# Mutating a nanobody against an SCP2 domain-containing protein

Target, an SCP2 domain-containing protein from a Gammaproteobacteria bacterium: MNTLIERLNADDMLSRHGAYYTTQIAIVSGDDTTCFDIKEGKISRLDSESPDGGFSLIGSRDAWDRYCADVPPPEFNELGAMLGTGHVTVKGEMSVMQSNFMFVRRLVELWREDRIEVQRGHNK

Starting nanobody: QVQLQESGGGLVQAGGSLRLTCALSERNSSIYTLGWFRQPPGKEREFVASLNLFADTTHYTDSVKGRFTISRDNAENTLYLQMNSLKTEDTAVYYCAALSAAGYGDPETKWYWGQGTQVTVSS

Computed backbone of the complex, before any changes:
Amino acid sequence: MNTLIERLNADDMLSRHGAYYTTQIAIVSGDDTTCFDIKEGKISRLDSESPDGGFSLIGSRDAWDRYCADVPPPEFNELGAMLGTGHVTVKGEMSVMQSNFMFVRRLVELWREDRIEVQRGHNK
Amino acid sequence: QVQLQESGGGLVQAGGSLRLTCALSERNSSIYTLGWFRQPPGKEREFVASLNLFADTTHYTDSVKGRFTISRDNAENTLYLQMNSLKTEDTAVYYCAALSAAGYGDPETKWYWGQGTQVTVSS
Repeated sequence: MNTLIERLNADDMLSRHGAYYTTQIAIVSGDDTTCFDIKEGKISRLDSESPDGGFSLIGSRDAWDRYCADVPPPEFNELGAMLGTGHVTVKGEMSVMQSNFMFVRRLVELWREDRIEVQRGHNK
Repeated sequence: QVQLQESGGGLVQAGGSLRLTCALSERNSSIYTLGWFRQPPGKEREFVASLNLFADTTHYTDSVKGRFTISRDNAENTLYLQMNSLKTEDTAVYYCAALSAAGYGDPETKWYWGQGTQVTVSS
């Protein structure tokens, strides 16, 4: 968890795209929610299941697990594909997501990388 | 409320082409995905192609890549599916679809569906 937040704040693309981005974003995987607070690109974890004034990316555990696979299937191989097929849906302020989709896409990619590394640790 | 009306289906020989058109009855600012699904005879409805409005990116099921092209009119009320090199396996009822974000006060993400248009590909 600290490793994810440290990686997010160290990422040059998130820093460049996020300089004027202030919102809250949740990734909802079945019953599990990871909620982020973003203040001018600085990212922290919230102990909340619902973003205030932002948006949630909602998918089943199976959908996110397929996205996090080593070789994701075509409908699950990137955020845009999952949004386009409805495997991931949006709740909340769509205009906030639309205003900085590059930040959102990179955030989800780094979240994916963190999940893969945790899973490899469990598998040893 | 978004209403979707497909047209352009019909009977075509294998190797032929069809262009499906979907008219949307109104703009809805919460729509972020437009797409086409199909239901082959005796099978469940399956994904064909989508257009993601966040990045204007397209996605296709593997069996149609290189043959089908999804696009929309710059007026934003019409979605197209250009279908080339048609195969008998493409025979299905084709549905236009739109997906909306759930908003404040209205808690539901919602797929909007057209009535479908029949495409029949003969050998």

The site combines helical residues (target G80, L83, G84, M94, F101), a strand (T89 to K91) and nearby loops. The nanobody's CDR1 sits by L83 and M94, CDR2 lies against the helices, and CDR3 follows the strand. Numbering is sequential along each chain, not by antibody convention.

All structures and binding outcomes here are computational estimates, and none has been measured. Each round mutates the working design, meaning the best one so far.

## 1. L53→V

Binder L53, in CDR2, makes no consistent target contact. Predicted binding is reduced after the mutation, so leucine stays. Valine makes no consistent contact either, but binder F54 loses its packing against target V90, and binder H59 against E78. Leucine may help position the loop.

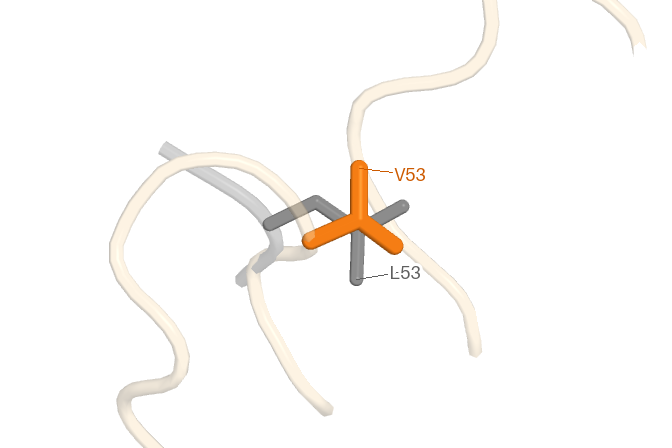
L53→V, with the old side chain gray and the new one orange; target residues, otherwise blue, are too distant to appear. These views use one predicted model apiece and draw its polar contacts as dashes; the discussion ignores those that don't recur across predictions.

## 2. D106→E

Binder D106, in CDR3, has no stable partner on the target. Lengthening it appears to have no effect on modelled binding, and the working design stands. Glutamate only grazes target K91, probably too little for a useful charge pair.

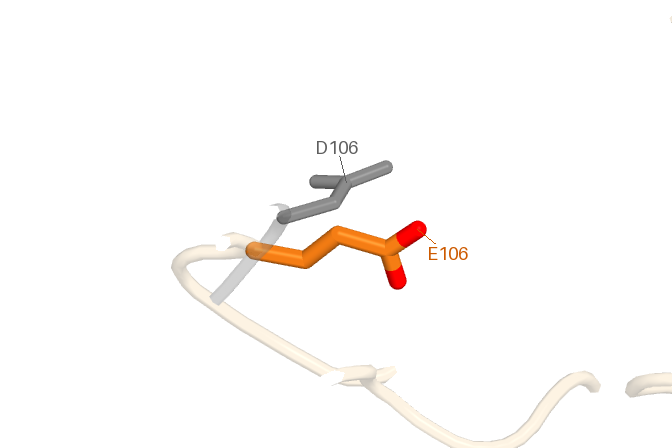
D106→E, with no target residue near enough to draw.

## 3. S29→R

Binder S29, in CDR1, just brushes target M94. In this variant the computed hold on the target is about the same, so serine stays. Arginine also just brushes M94, suggesting that its length and charge find no partner.

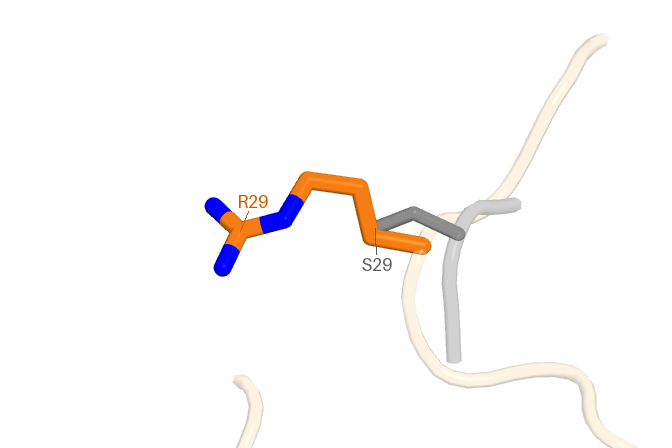
S29→R, with no target residue in drawing range.

## 4. N52→L/D106→E

Binder N52, in CDR2, lightly touches target G80, L83 and G84, while D106 has no consistent contact. Predicted binding improves, and both mutations enter the working design.

L52 rests against G80 and L83, and E106 makes a backbone hydrogen bond to K91. Binder H59 trades packing for a hydrogen bond with E78, while binder F54 loses packing against L83 and V90. Since D106→E alone is neutral, a nonpolar leucine beside L83 is a plausible explanation, but the two mutations could be acting together.

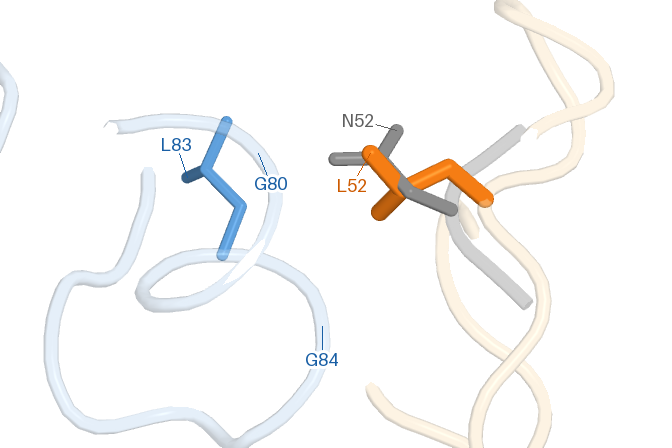
N52→L beside target G80, L83 and G84.

## 5. T109→A

Binder T109, in CDR3, sits against target T89. The mutation is predicted to improve binding and is carried forward. Alanine still packs against T89. A smaller side chain may fit the strand more comfortably, though the contacts alone don't explain the gain.

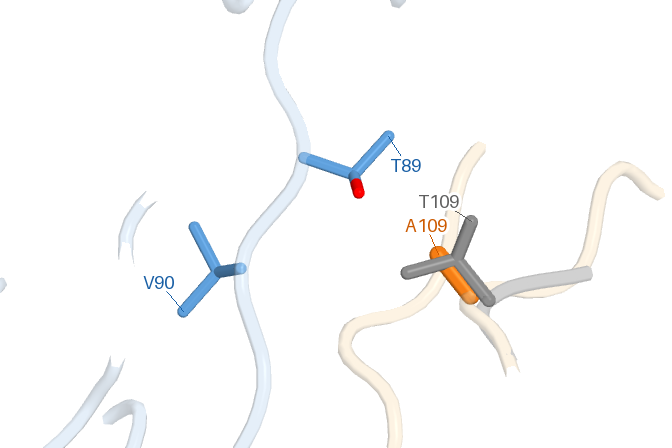
T109→A beside target T89 and V90.

## 6. L99→F

Binder L99, in CDR3, makes glancing contact with target L83, G86 and T89. With phenylalanine, the modelled hold is far weaker, so leucine stays.

The ring presses against G86 and T89, and binder Y104 gains contact with M94. However, binder T33 and Y104 lose hydrogen bonds to the backbone of target L83 and G54, and binder F54 comes off M94. The extra bulk probably shifts how the loops sit.

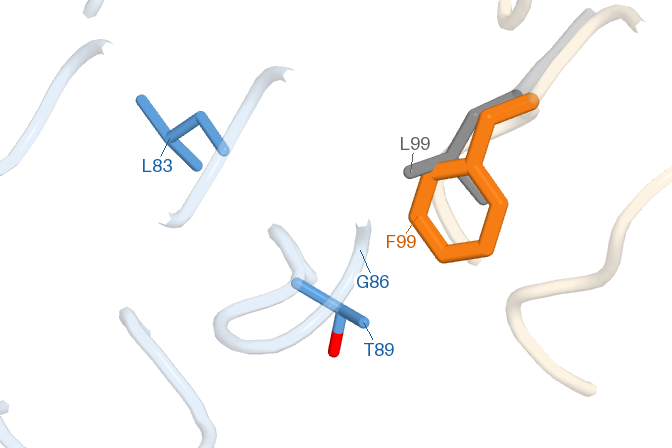
L99→F beside target L83, G86 and T89.

## 7. Y104→L

Binder Y104, in CDR3, hydrogen-bonds to the backbone of target G53 and G54 and lies against G53, G92 and E93. Predicted binding is essentially unchanged with leucine, which is not adopted. It merely skims K91 and G92, so tyrosine's contacts may be worth less than they look.

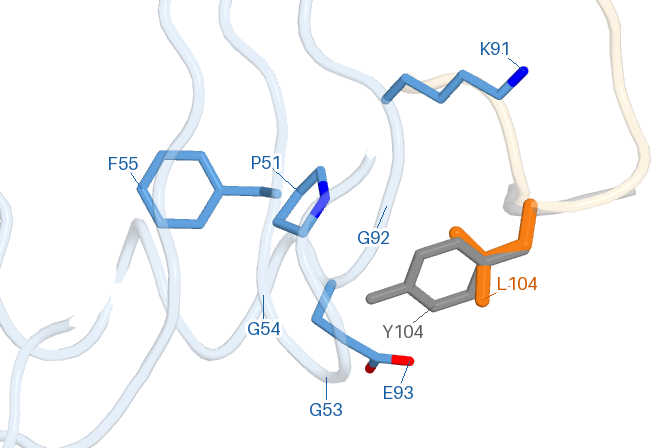
Y104→L with target P51, G53, G54, F55, K91, G92 and E93.

## 8. Y104→F

This removes the hydroxyl from binder Y104, which hydrogen-bonds to target G53 and G54. It appears to have no effect on computed binding, and tyrosine stays. Phenylalanine keeps the packing against G53, G92 and E93 without those bonds, which perhaps only replace bonds to water.

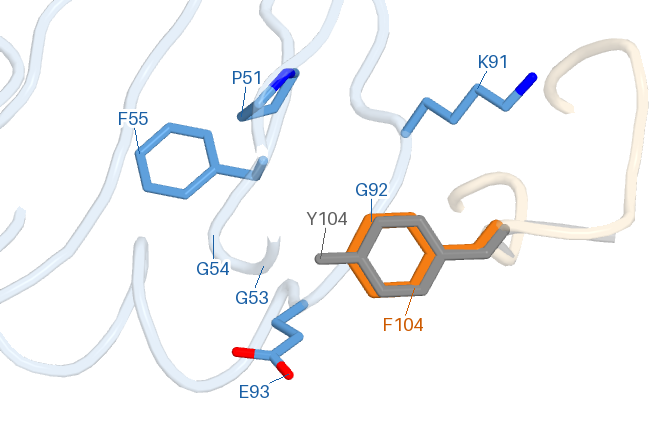
Y104→F with target P51, G53, G54, F55, K91, G92 and E93.

## 9. Y104→E

Here an acid replaces the binder ring lying against target G53, G92 and E93. The predicted hold is about the same, and the working design stands. Glutamate makes no lasting target contact. Together, the substitutions suggest that this side chain contributes little.

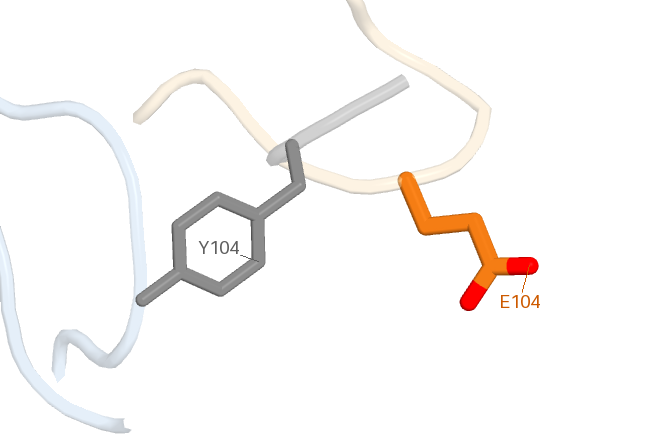
Y104→E, with the old binder overlaid on the new pose and no target residue close enough to draw.

## 10. Y32→P

Binder Y32, in CDR1, nestles against target L83, V90 and M94 and hydrogen-bonds to the V90 backbone. Predicted binding falls sharply, so the mutation is dropped.

Proline keeps only the M94 contact, and binder Y104 and E106 lose hydrogen bonds to target G54 and K91. Losing tyrosine's fit is the likely cause, and proline's restricted backbone may add to it.

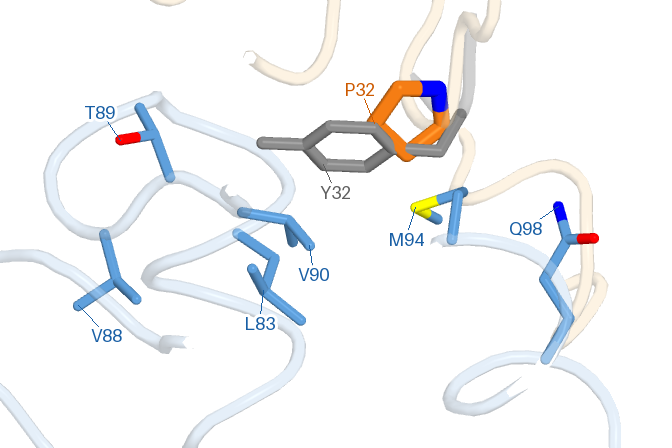
Y32→P with target L83, V88, T89, V90, M94 and Q98.

## 11. L52→F

Binder L52 rests against target G80 and L83. Phenylalanine appears to leave modelled binding where it is, so leucine stays. The ring keeps both contacts and reaches target F101, but binder F47, S50 and H59 each lose some packing. The gains and losses may cancel.

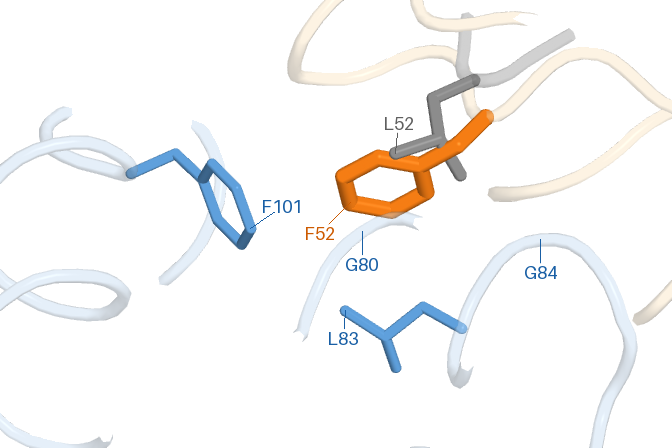
L52→F beside target G80, L83, G84 and F101.

## 12. Y32→R

Binder Y32 spans target L83, V90 and M94. With arginine there, the computed hold is much weaker, and tyrosine is retained. Arginine contacts only M94, and neighbouring binder T33 loses its hydrogen bond to L83. A flexible, charged side chain seems a poor match for this nonpolar patch.

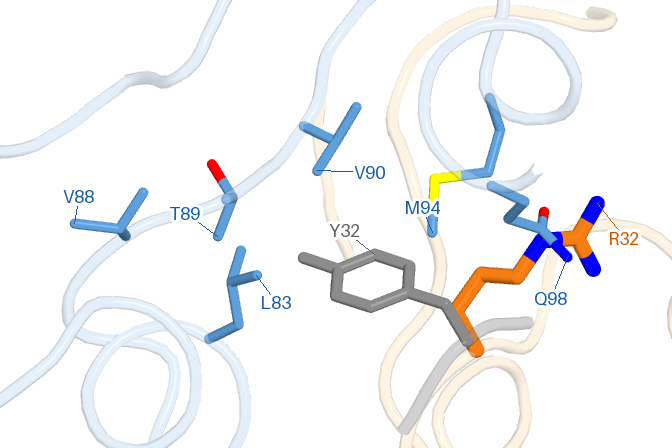
Y32→R with target L83, V88, T89, V90, M94 and Q98.

## 13. S30→R/L99→Y

Binder S30, in CDR1, grazes target M94, while L99 lightly touches L83, G86 and T89. Predicted binding is greatly reduced, and neither mutation is kept.

R30 hydrogen-bonds to the G92 backbone and Y99 packs against G86 and T89, but binder Y32 loses its bond to V90. As with L99→F, binder F54 leaves M94 and Y104 loses its bond to target G54. That resemblance suggests crowding at 99, although this round cannot separate the two mutations.

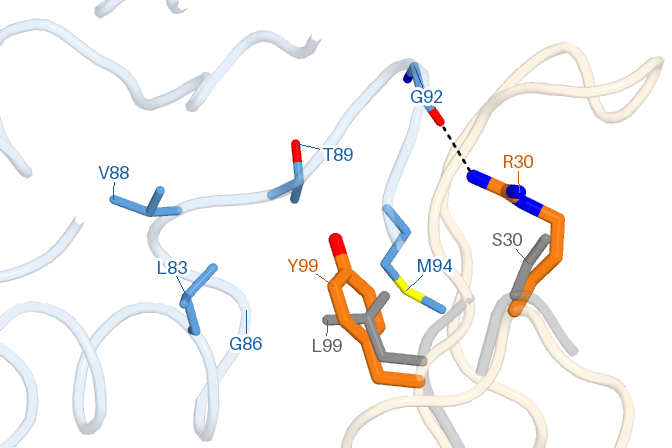
S30→R/L99→Y with target L83, G86, V88, T89, G92 and M94.

## 14. Y32→H

A smaller, more polar ring replaces binder Y32 against target L83, V90 and M94. The mutation is predicted to impair binding and is dropped. Histidine costs less than proline or arginine, yet it too keeps only M94. It probably lacks the reach to cover the patch and bond to V90.

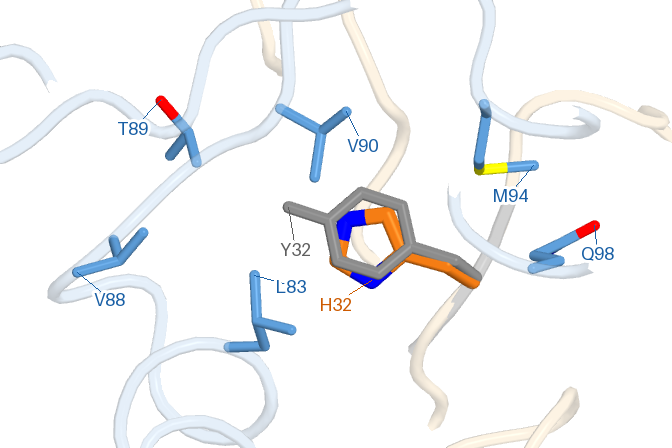
Y32→H with target L83, V88, T89, V90, M94 and Q98.

## 15. A55→D

Binder A55, in CDR2, only just reaches target F101. In this variant the predicted hold is stronger, and D55 joins the working design.

Aspartate packs against F101 and forms a salt bridge with target R105. Binder L52 now also meets F101, and binder F54 regains L83. The charge pair likely helps both directly and by settling CDR2 against the helices.

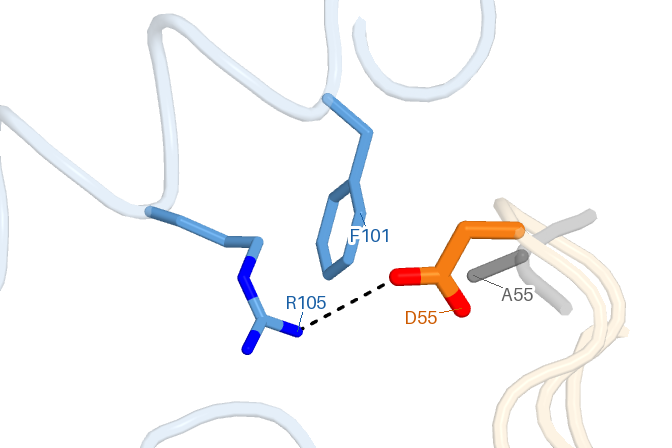
A55→D beside target F101 and R105.

## 16. S30→I

Binder S30 makes marginal contact with target M94. Predicted binding is about the same with isoleucine, so serine stays. The contact remains marginal, and binder F54 swaps L83 for V90. Position 30 seems too peripheral for a nonpolar side chain to pay off.

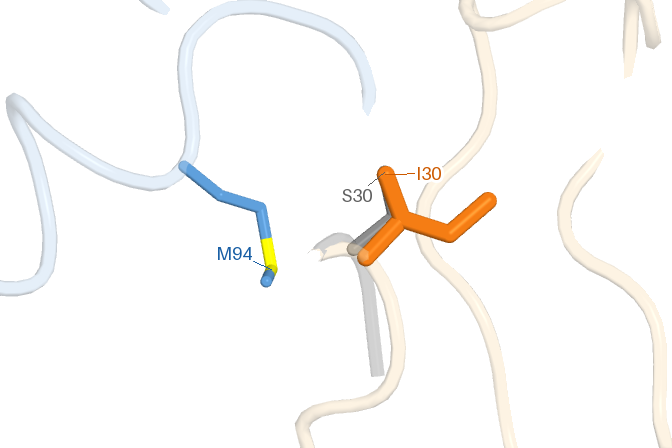
S30→I beside target M94.

## What this target wants

The best design carries N52→L/A55→D/D106→E/T109→A. It is predicted to bind far better than the starting nanobody, with a confidently modelled interface.

Final sequence: QVQLQESGGGLVQAGGSLRLTCALSERNSSIYTLGWFRQPPGKEREFVASLLLFDDTTHYTDSVKGRFTISRDNAENTLYLQMNSLKTEDTAVYYCAALSAAGYGEPEAKWYWGQGTQVTVSS

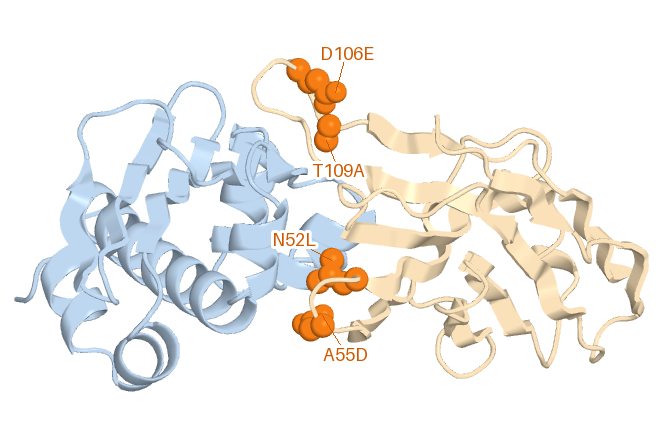
The final complex, with the target pale blue, the binder pale orange and the mutated side chains as orange spheres.

The predictions favor tyrosine at binder position 32, covering target L83, V90 and M94 while bonding to the V90 backbone. In CDR2 they favor aspartate at 55, opposite R105, and accept leucine or phenylalanine at 52, beside L83 and F101. In CDR3 they prefer alanine to threonine at 109. E106 comes along with L52 but shows no benefit alone.

Binder T33, F47, S50, F54, H59, A101, A102 and W111 also carry the modelled interface, notably F54 on the nonpolar helical surface and A102 through backbone pairing with V90 and G92. Their preferences remain untested.

The predictions argue against replacing Y32, putting an aromatic ring at 99 or shortening L53 to valine, even though L99 and L53 have little or no target contact. The single mutations at 29, 30 and 104 make little predicted difference, however well connected Y104 looks.